The target is a Campylobacter protein containing a response regulator receiver domain. The site on it spans the helix at the C-terminal end and neighbouring helices and loops, offering a mix of hydrophobic side chains and exposed backbone.

Target sequence: MTARTSLWGGCMKKINVLIIDDDPVSLKLFELILERNPNVSRILKATNGLDGLSILEKRFDTNLIILDLNMPIMNGIEFLINIQTIKYLSTIPIIATSTDDTLKTAALEQGAYDFLLKPVHIKDVDEKVSDILNLIF

The binder is an antibody Fv that starts as: VH: EVQLVESGGGLVQPGGSLKLSCAASGFTFSDYPMNWVRQAPGKGLEWVARIRNKDFDYDTYYADSVKDRFTISRDDSKNTAYLQMNNLKTEDTAVYYCARREGPDSPFIAYWGQGTLVTVSS VL: QTVVTQEPSLTVSPGGTVTLTCGSSTGAVPNGFVVNWVQQKPGQAPRGLIGSASNRFSGTPARFSGSLLGGKAALTLSGVQPEDEAEYYCLLIGAKTRVFGGGTKLTVL

Predicted structure:
Amino acid sequence: MTARTSLWGGCMKKINVLIIDDDPVSLKLFELILERNPNVSRILKATNGLDGLSILEKRFDTNLIILDLNMPIMNGIEFLINIQTIKYLSTIPIIATSTDDTLKTAALEQGAYDFLLKPVHIKDVDEKVSDILNLIF
Amino acid sequence: EVQLVESGGGLVQPGGSLKLSCAASGFTFSDYPMNWVRQAPGKGLEWVARIRNKDFDYDTYYADSVKDRFTISRDDSKNTAYLQMNNLKTEDTAVYYCARREGPDSPFIAYWGQGTLVTVSS
Amino acid sequence: QTVVTQEPSLTVSPGGTVTLTCGSSTGAVPNGFVVNWVQQKPGQAPRGLIGSASNRFSGTPARFSGSLLGGKAALTLSGVQPEDEAEYYCLLIGAKTRVFGGGTKLTVL
């Protein structure tokens, strides 16, 4: 299905993704799903919101953040609040994730672009990546 | 300096057709999607259509109010976007703006032309 | 279909502070959208001011700031000047569609 864009030499736009999640199982799952997506170029990982912010301050080309809401040090809601005040980072779309769908409204009110309920499936993540491509490009 | 100059507006009867042009300069036109936005006299802004750049096969998107009547297109060799308007209705009367987003990887609309007036009346 | 709601009009004195809001019929404003603030002065073409909460575009004065407020987008003007008299549109930008609010007419008296 994706061979058409490769065969015609068309430029396939790719995004750089930061995953912020303290659970190594979740990090690996998102990494595996995103690695197979032809529209994903770089995947970086952080285990808390403060490390996530540190990475973003060094990597100005991040296009999407996948953010777990339950983390130590700086949890996902605290991350959402902090990033909104940082000029060049506040424009990066953030997909919040949790095993607890009651957190969706709070995440969206604090600036999350969208929400994914865990456990995630390949199709759901691929659809969100496609939405981000349509948004940015 | 980014410049967008719309042309082709005028008076047309209901059921008629008109083609608008947006001449772009001061940036690499082929790197940007382009938008048309309209404003009826005394009214607010209404998004009309978007065309993506070559990297996305020039995909197009339309507001429901104009779908199947309007066609957005572009010619990158001429740095020009177009809006073909068919089966025009009196409610299509508006100033039509073309608009460019802030940067090539930014979703936000920042730069606008001066607009061209389309009047649809009997 | 998403409906974007803004105050129809607001009045502020020169030097004052005013906050314009932008709400969505589909829930919290960022839900599937990013926010763009657009200014249109009387008799002029529109121009973009801000993307998302805090990204002021080149040429946007520092007295303009964006934020989120209880699931709505907000545009705050601090130290309002007479030249800020304009109509201000909230634009919600989604993957496939763009939806303008009705606009807020700001009068500076």
């Amino acid at each position: 299905m994706t061979a058409r864009t490769s065969l015609w030499g068309g430029c396939m736009k790719k995004i750089n993704v930061l995953i912020i999640d303290d659970d190594p199982v979740s990090l690996k799952l998102f990494e595996l799903i995103l690695e197979r997506n032809p529209n994903v170029s770089r995947i970086l990982k952080a285990t808390n919101g403060l490390d996530g912010l540190s990475i973003l301050e060094k990597r100005f080309d991040t296009n999407l953040i996948i953010l777990d809401l339950n983390m130590p040090i700086m949890n996902g809601i605290e991350f959402l609040i902090n990033i909104q005040t940082i000029k060049y980072l506040s424009t990066i779309p953030i997909i919040a994730t949790s095993t607890d769908d009651t957190l969706k409204t709070a995440a969206l009110e604090q600036g999350a672009y969208d929400f994914l309920l865990k456990p995630v499936h390949i199709k759901d993540v691929d659809e969100k990546v496609s939405d981000i491509l349509n948004l940015i490009f | 300096e980014v410049q967008l100059v719309e042309s082709g507006g005028g008076l047309v009867q209901p059921g008629g057709s008109l083609k608008l042009s947006c001449a772009a300069s001061g940036f690499t036109f082929s790197d940007y999607p382009m938008n048309w936005v309209r404003q009826a006299p005394g009214k607010g802004l209404e998004w009309v259509a978007r065309i993506r750049n070559k990297d996305f096969d020039y995909d197009t998107y339309y507001a429901d109010s104009v779908k199947d009547r309007f066609t957005i297109s572009r010619d990158d060799s001429k740095n020009t976007a177009y809006l073909q308007m068919n089966n025009l209705k009196t409610e299509d009367t508006a100033v039509y703006y073309c608009a460019r987003r802030e940067g090539p990887d930014s979703p936000f609309i920042a730069y606008w032309g001066q607009g061209t007036l389309v009047t649809v009346s009997s | 279909q998403t409906v974007v709601t803004q105050e129809p009009s607001l009045t502020v004195s020169p030097g004052g502070t005013v906050t314009l809001t932008c709400g969505s019929s589909t829930g919290a404003v960022p839900n599937g959208f990013v926010v763009n603030w657009v200014q249109q002065k009387p008799g002029q073409a529109p121009r973009g001011l801000i993307g998302s909460a805090s990204n002021r575009f080149s040429g946007t004065p520092a007295r303009f700031s964006g934020s989120l407020l209880g699931g709505k987008a907000a545009l705050t003007l601090s130290g309002v000047q007479p030249e800020d008299e304009a109509e201000y549109y909230c634009l919600l930008i989604g993957a496939k569609t763009r939806v303008f609010g009705g606009g807020t007419k700001l009068t500076v008296l």

All structures and binding outcomes here come from computation, not measurement. Binder residues carry H: for the heavy chain or L: for the light chain, and target residues have no prefix. Numbering runs sequentially along each chain, not by an antibody scheme.

Initially, H:R50, H:R52 and H:R101 hydrogen bond to the target's last residues, between L133 and F137. The light chain's CDR-L1 loop lies along L108 to Y113, and CDR-L2 meets Q84, S90 and T91. Each mutant is built on and compared with the best design so far, called the reference.

## Mutant 1: L:P30I

In simulations of the complex, L:P30I is predicted to bind far less favorably than the reference. The CDR-L1 proline rests against G111, whereas the isoleucine mutant has no reliable placement on the target. A branched side chain may fit poorly so close to the target's backbone.

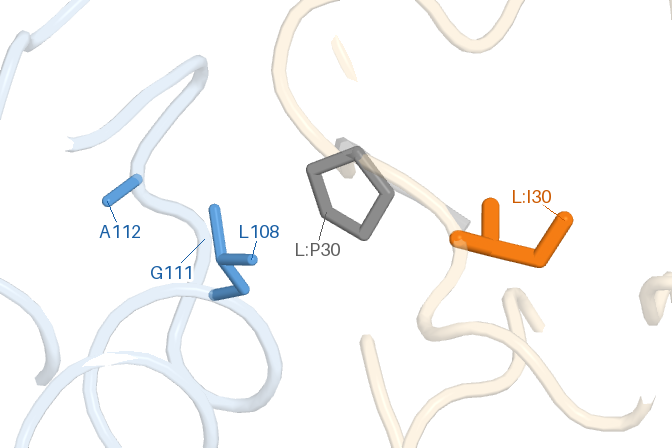
L:P30I laid onto the earlier design's pose, with the old side chain gray, the new one orange and target residues L108, G111 and A112 blue. The close-ups each come from a single predicted structure, whose polar contacts are dashed; the discussion ignores those that don't recur across predictions.

## Mutant 2: L:V34D

Our model suggests that L:V34D severely hinders recognition of the target. This CDR-L1 valine sits against L135, and with aspartate no convincing complex emerges. Burying a charge beside leucine probably costs hydration and returns nothing.

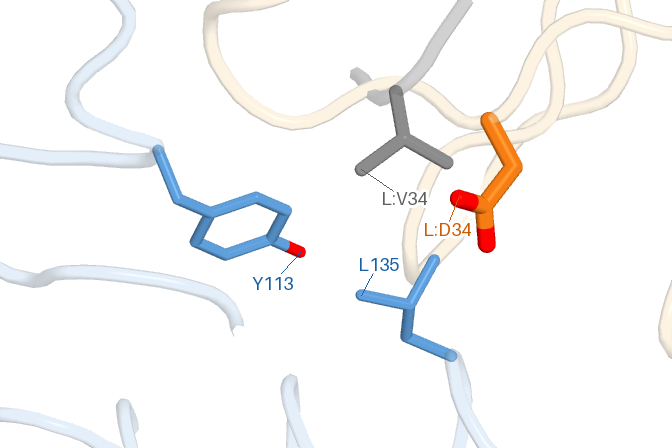
L:V34D with target residues Y113 and L135.

## Mutant 3: H:R52K

One would expect H:R52K to bind more tightly, and it becomes the reference. The CDR-H2 arginine hydrogen bonds to N134 and the backbone of L133 and F137. Lysine keeps a bond to N134 and leans on F137, while H:F56 picks up contact with C11. The slimmer cation may settle more easily here, despite the backbone bonds it gives up.

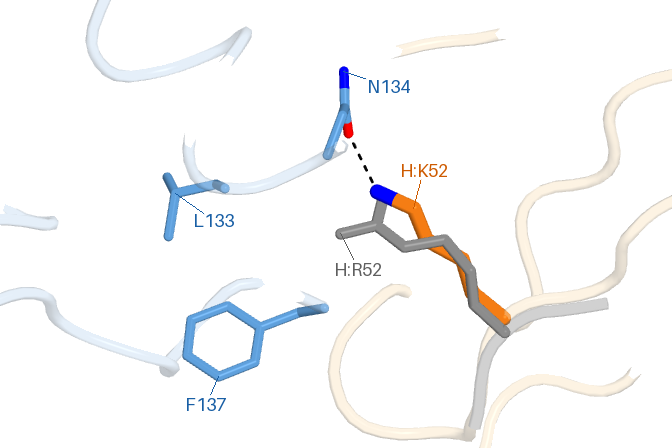
H:R52K with target residues L133, N134 and F137.

## Mutant 4: L:P30G

With L:P30G in place, the binder is predicted to bind better, so the edit is kept. Proline's contact with G111 goes, and glycine only grazes A112 and Y113. Elsewhere, L:S52 gains a hydrogen bond to the S90 backbone and L:L68 meets Q84, while H:F56 leaves C11 and L133. Removing the ring plausibly gives the light chain room or flexibility to seat itself better.

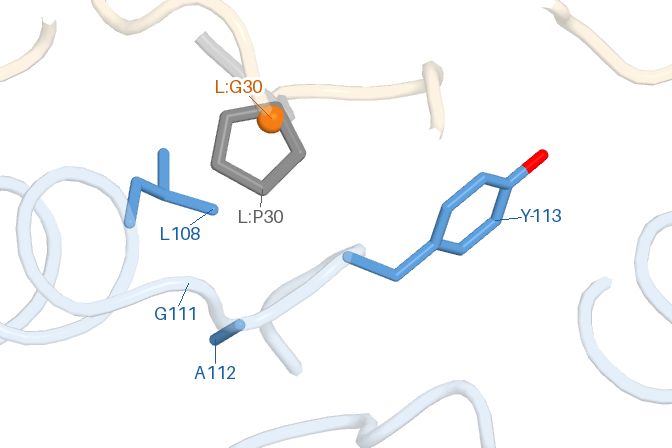
L:P30G with target residues L108, G111, A112 and Y113.

## Mutant 5: L:S54N

The computed binding of L:S54N roughly parallels the reference, which stays. In CDR-L2, serine hydrogen bonds to S90 and the Q84 backbone, while asparagine merely brushes Q84, K87 and S90. The contacts do not explain why losing those bonds costs so little.

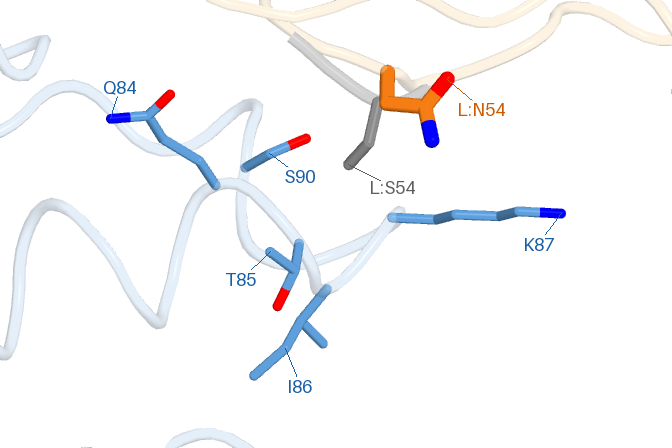
L:S54N with target residues Q84 to K87 and S90.

## Mutant 6: H:D105E

In simulations, H:D105E is predicted to bind about as favorably as the reference, and it is not kept. Either acid lies against F137 from CDR-H3, so the extra methylene seems to add little. L:S52 loses its bond to the S90 backbone without evident penalty.

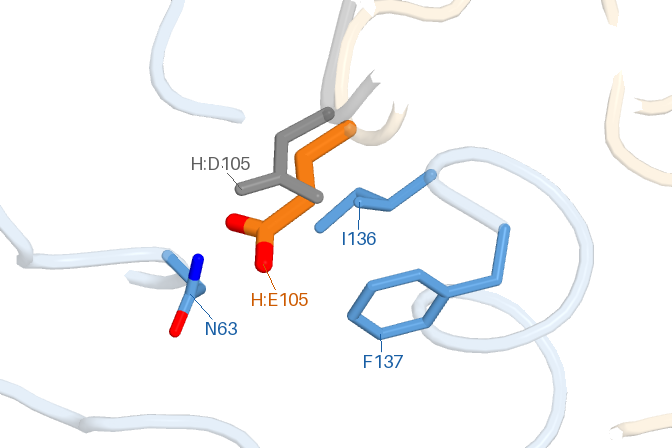
H:D105E with target residues N63, I136 and F137.

## Mutant 7: L:G30K

Our model suggests that L:G30K greatly impairs recognition. Glycine sits lightly beside A112 and Y113, but the lysine mutant cannot be placed with confidence. A long, charged side chain may be hard to accommodate against this target loop.

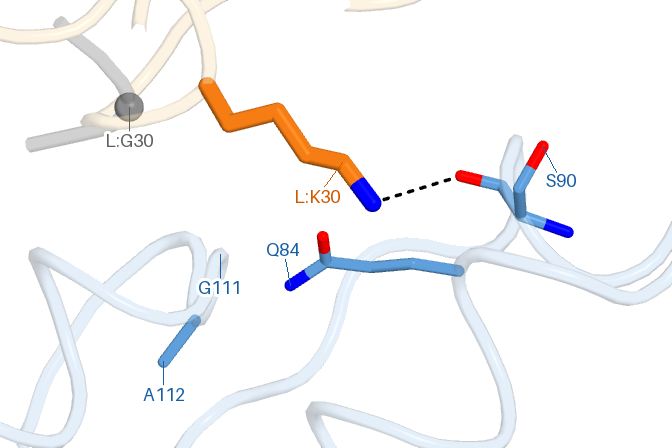
L:G30K with target residues Q84, S90, G111 and A112.

## Mutant 8: L:G30W

One would expect L:G30W to bind more weakly than the reference. Unlike glycine, tryptophan presses against E109 and G111 and hydrogen bonds to the L108 backbone. L:N31 also bonds to that backbone, and H:K52 and H:F56 gain packing. However, L:A28 comes away from L108 and E109, and L:S54 loses its bond to Q84. The large ring appears to win its contacts by displacing existing ones.

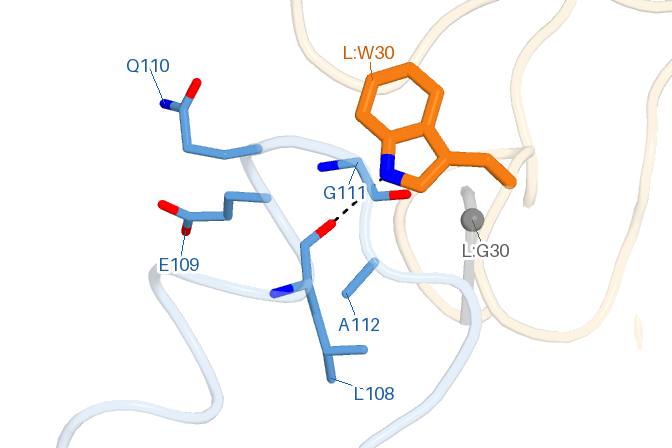
L:G30W with target residues L108 to A112.

## Mutant 9: L:V34L

With L:V34L in place, predicted binding is about the same, and valine stays. Leucine contacts L135 just as valine does. Taken with the aspartate result, this suggests that hydrophobic character matters more here than exact size.

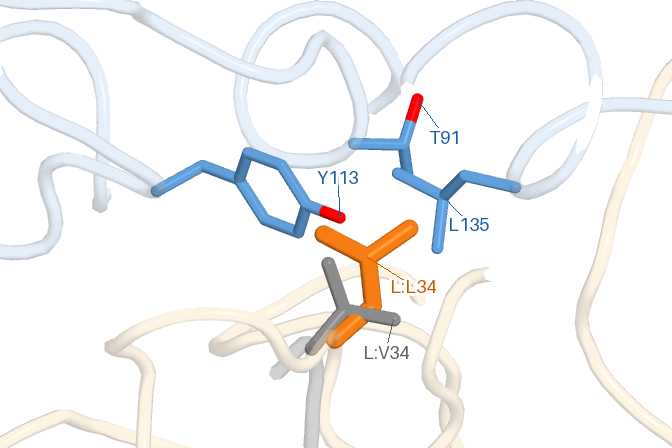
L:V34L with target residues T91, Y113 and L135.

## Mutant 10: H:R101Q

The modelled binding of H:R101Q is about level with the reference, so the edit is set aside. Glutamine preserves this CDR-H3 arginine's hydrogen bond to the I136 backbone but not its packing against F137. H:R50 gains a bond to the F137 backbone, which may compensate. A neutral donor apparently suffices here.

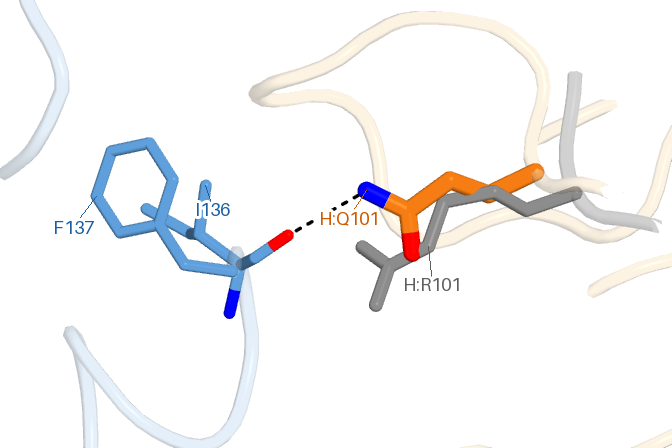
H:R101Q with target residues I136 and F137.

## Mutant 11: L:N55E

In simulations, the computed binding of L:N55E is far less favorable than that of the reference. Asparagine in CDR-L2 rests on T91, while glutamate finds no lasting partner. L:S54 and L:L68 both lose hold of Q84 as well. The longer, charged side chain may prefer solvent and loosen this edge of the interface.

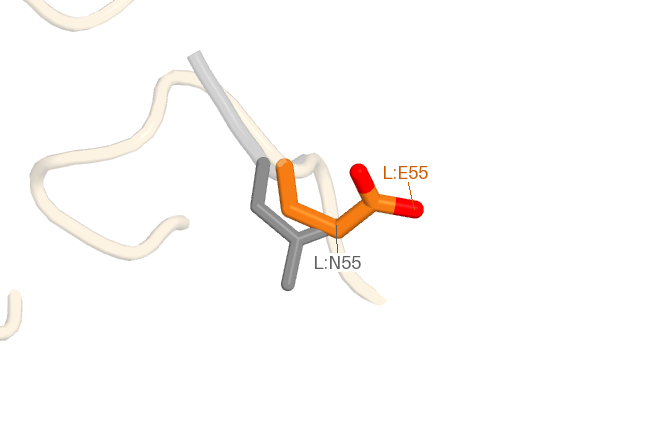
L:N55E with the old binder laid onto the new pose and no target residue near enough to draw.

## Mutant 12: L:G51R

Our model suggests that L:G51R has little effect on recognition, and the reference stands. This framework glycine hardly reaches T91, whereas arginine packs against it. L:N55 gains hydrogen bonds to S90 and the K87 backbone, but L:S54 loses its bond to S90 and L:L68 leaves Q84. The gains and losses may cancel.

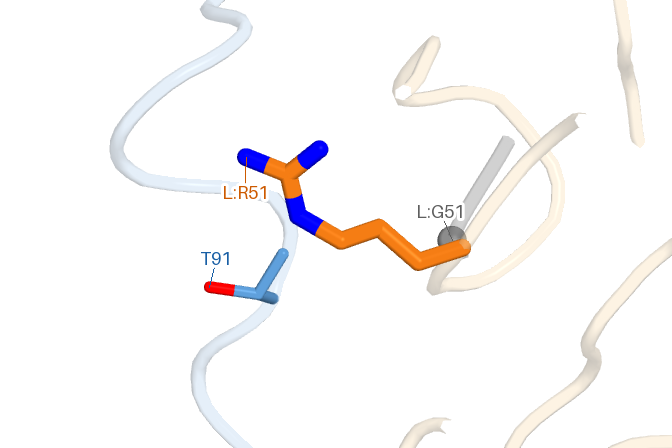
L:G51R with target residue T91.

## Mutant 13: H:S106I

One would expect H:S106I to bind about as tightly as the reference, and it is not carried forward. Both serine and isoleucine only skim I136 from CDR-H3, and the L:L68 contact with Q84 is lost. The added hydrophobic bulk seems too distant from the target to be usefully buried.

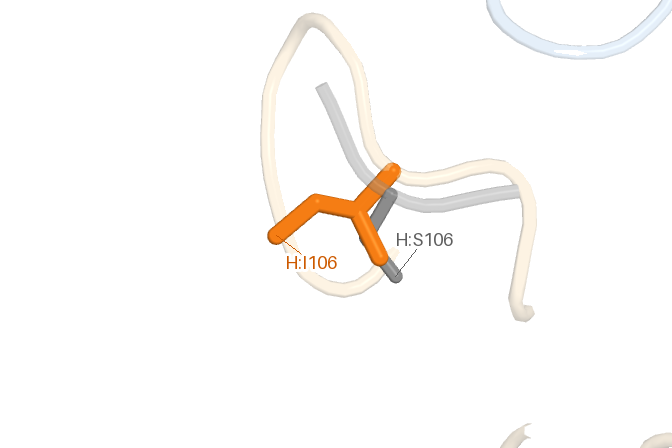
H:S106I, with no target residue near enough to draw.

## Mutant 14: H:R101K

With H:R101K in place, the binder is predicted to bind better, making this the new reference. Lysine retains the hydrogen bond to the I136 backbone and gives up packing against F137, while L:S52 loses its bond to the S90 backbone. Glutamine makes the same I136 bond without a gain, so contacts alone do not explain this. A compact positive tip may suit the target's nearby C-terminus.

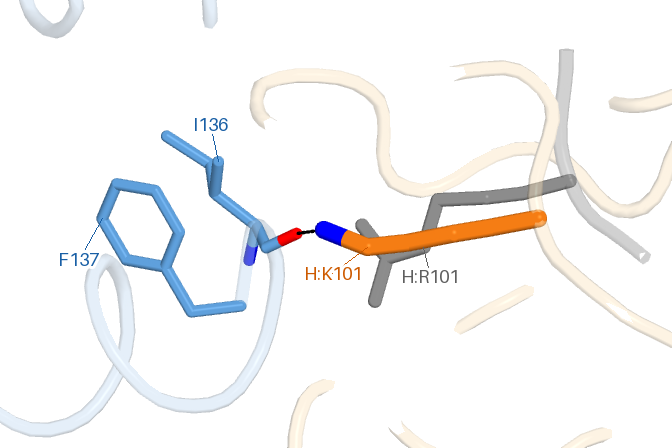
H:R101K with target residues I136 and F137.

## Mutant 15: L:G30P

In predicted binding, L:G30P underperforms the reference. Restoring proline trades glycine's light touch on A112 and Y113 for the original G111 contact, and L:A95 loses N134. The preference for glycine therefore holds with H:K101 present too.

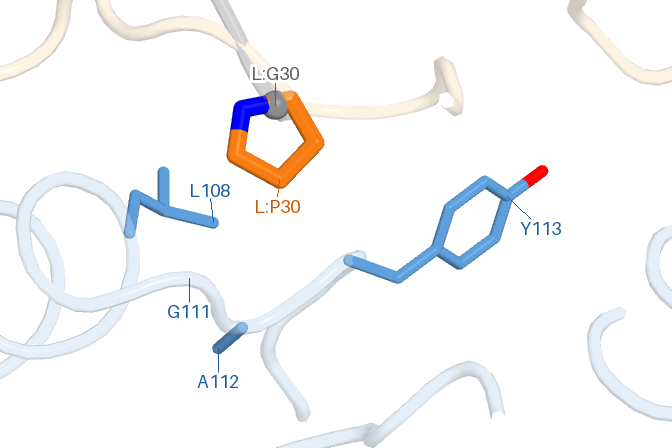
L:G30P with target residues L108, G111, A112 and Y113.

## Mutant 16: L:S52D

In simulations, L:S52D is predicted to bind less favorably than the reference, so serine stays. Serine fits against T91, but aspartate makes only glancing contact with S90 and T91, and L:A95 loses N134. As with L:N55E, an acid in CDR-L2 may find nothing near T91 to repay the water it must shed.

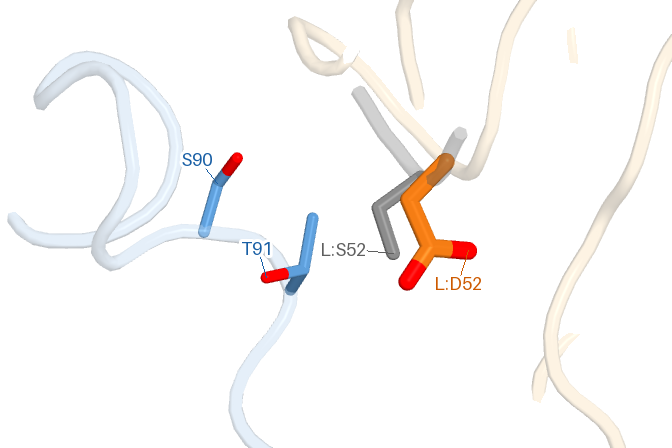
L:S52D with target residues S90 and T91.

## What the target wants

The best design overall is mutant 14, carrying H:R52K/H:R101K/L:P30G. It is predicted to bind far better than the starting design, with a confidently modelled interface.

Final sequence: VH: EVQLVESGGGLVQPGGSLKLSCAASGFTFSDYPMNWVRQAPGKGLEWVARIKNKDFDYDTYYADSVKDRFTISRDDSKNTAYLQMNNLKTEDTAVYYCARKEGPDSPFIAYWGQGTLVTVSS VL: QTVVTQEPSLTVSPGGTVTLTCGSSTGAVGNGFVVNWVQQKPGQAPRGLIGSASNRFSGTPARFSGSLLGGKAALTLSGVQPEDEAEYYCLLIGAKTRVFGGGTKLTVL

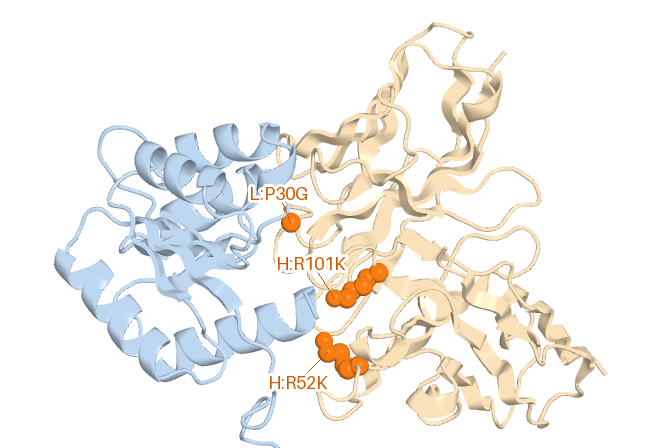
The whole final complex, with the target pale blue, the binder pale orange and side chains that differ from the start as orange spheres.

At the target's C-terminal end, the predictions favor hydrogen bond donors, with lysine preferred over arginine at H:52 and H:101. In the final model, H:K52 bonds to N134 and the backbone of N134 and F137, and H:K101 to the I136 backbone. H:R50 and H:Y61 also bond to N134, and H:F56 lies against C11, K13, L133 and F137, though no edit tests these three.

In CDR-L1, they favor glycine at L:30, near the backbone pairing of L:G32 with Y113, and a hydrophobic valine or leucine at L:34 against L135. In CDR-L2, small, neutral polar residues suit T91, namely serine at L:52 and asparagine at L:55.

The predictions argue against acids at L:34, L:52 and L:55, and against every alternative to glycine tried at L:30. Nor do they reward extra contacts for their own sake: each retained edit makes a residue smaller.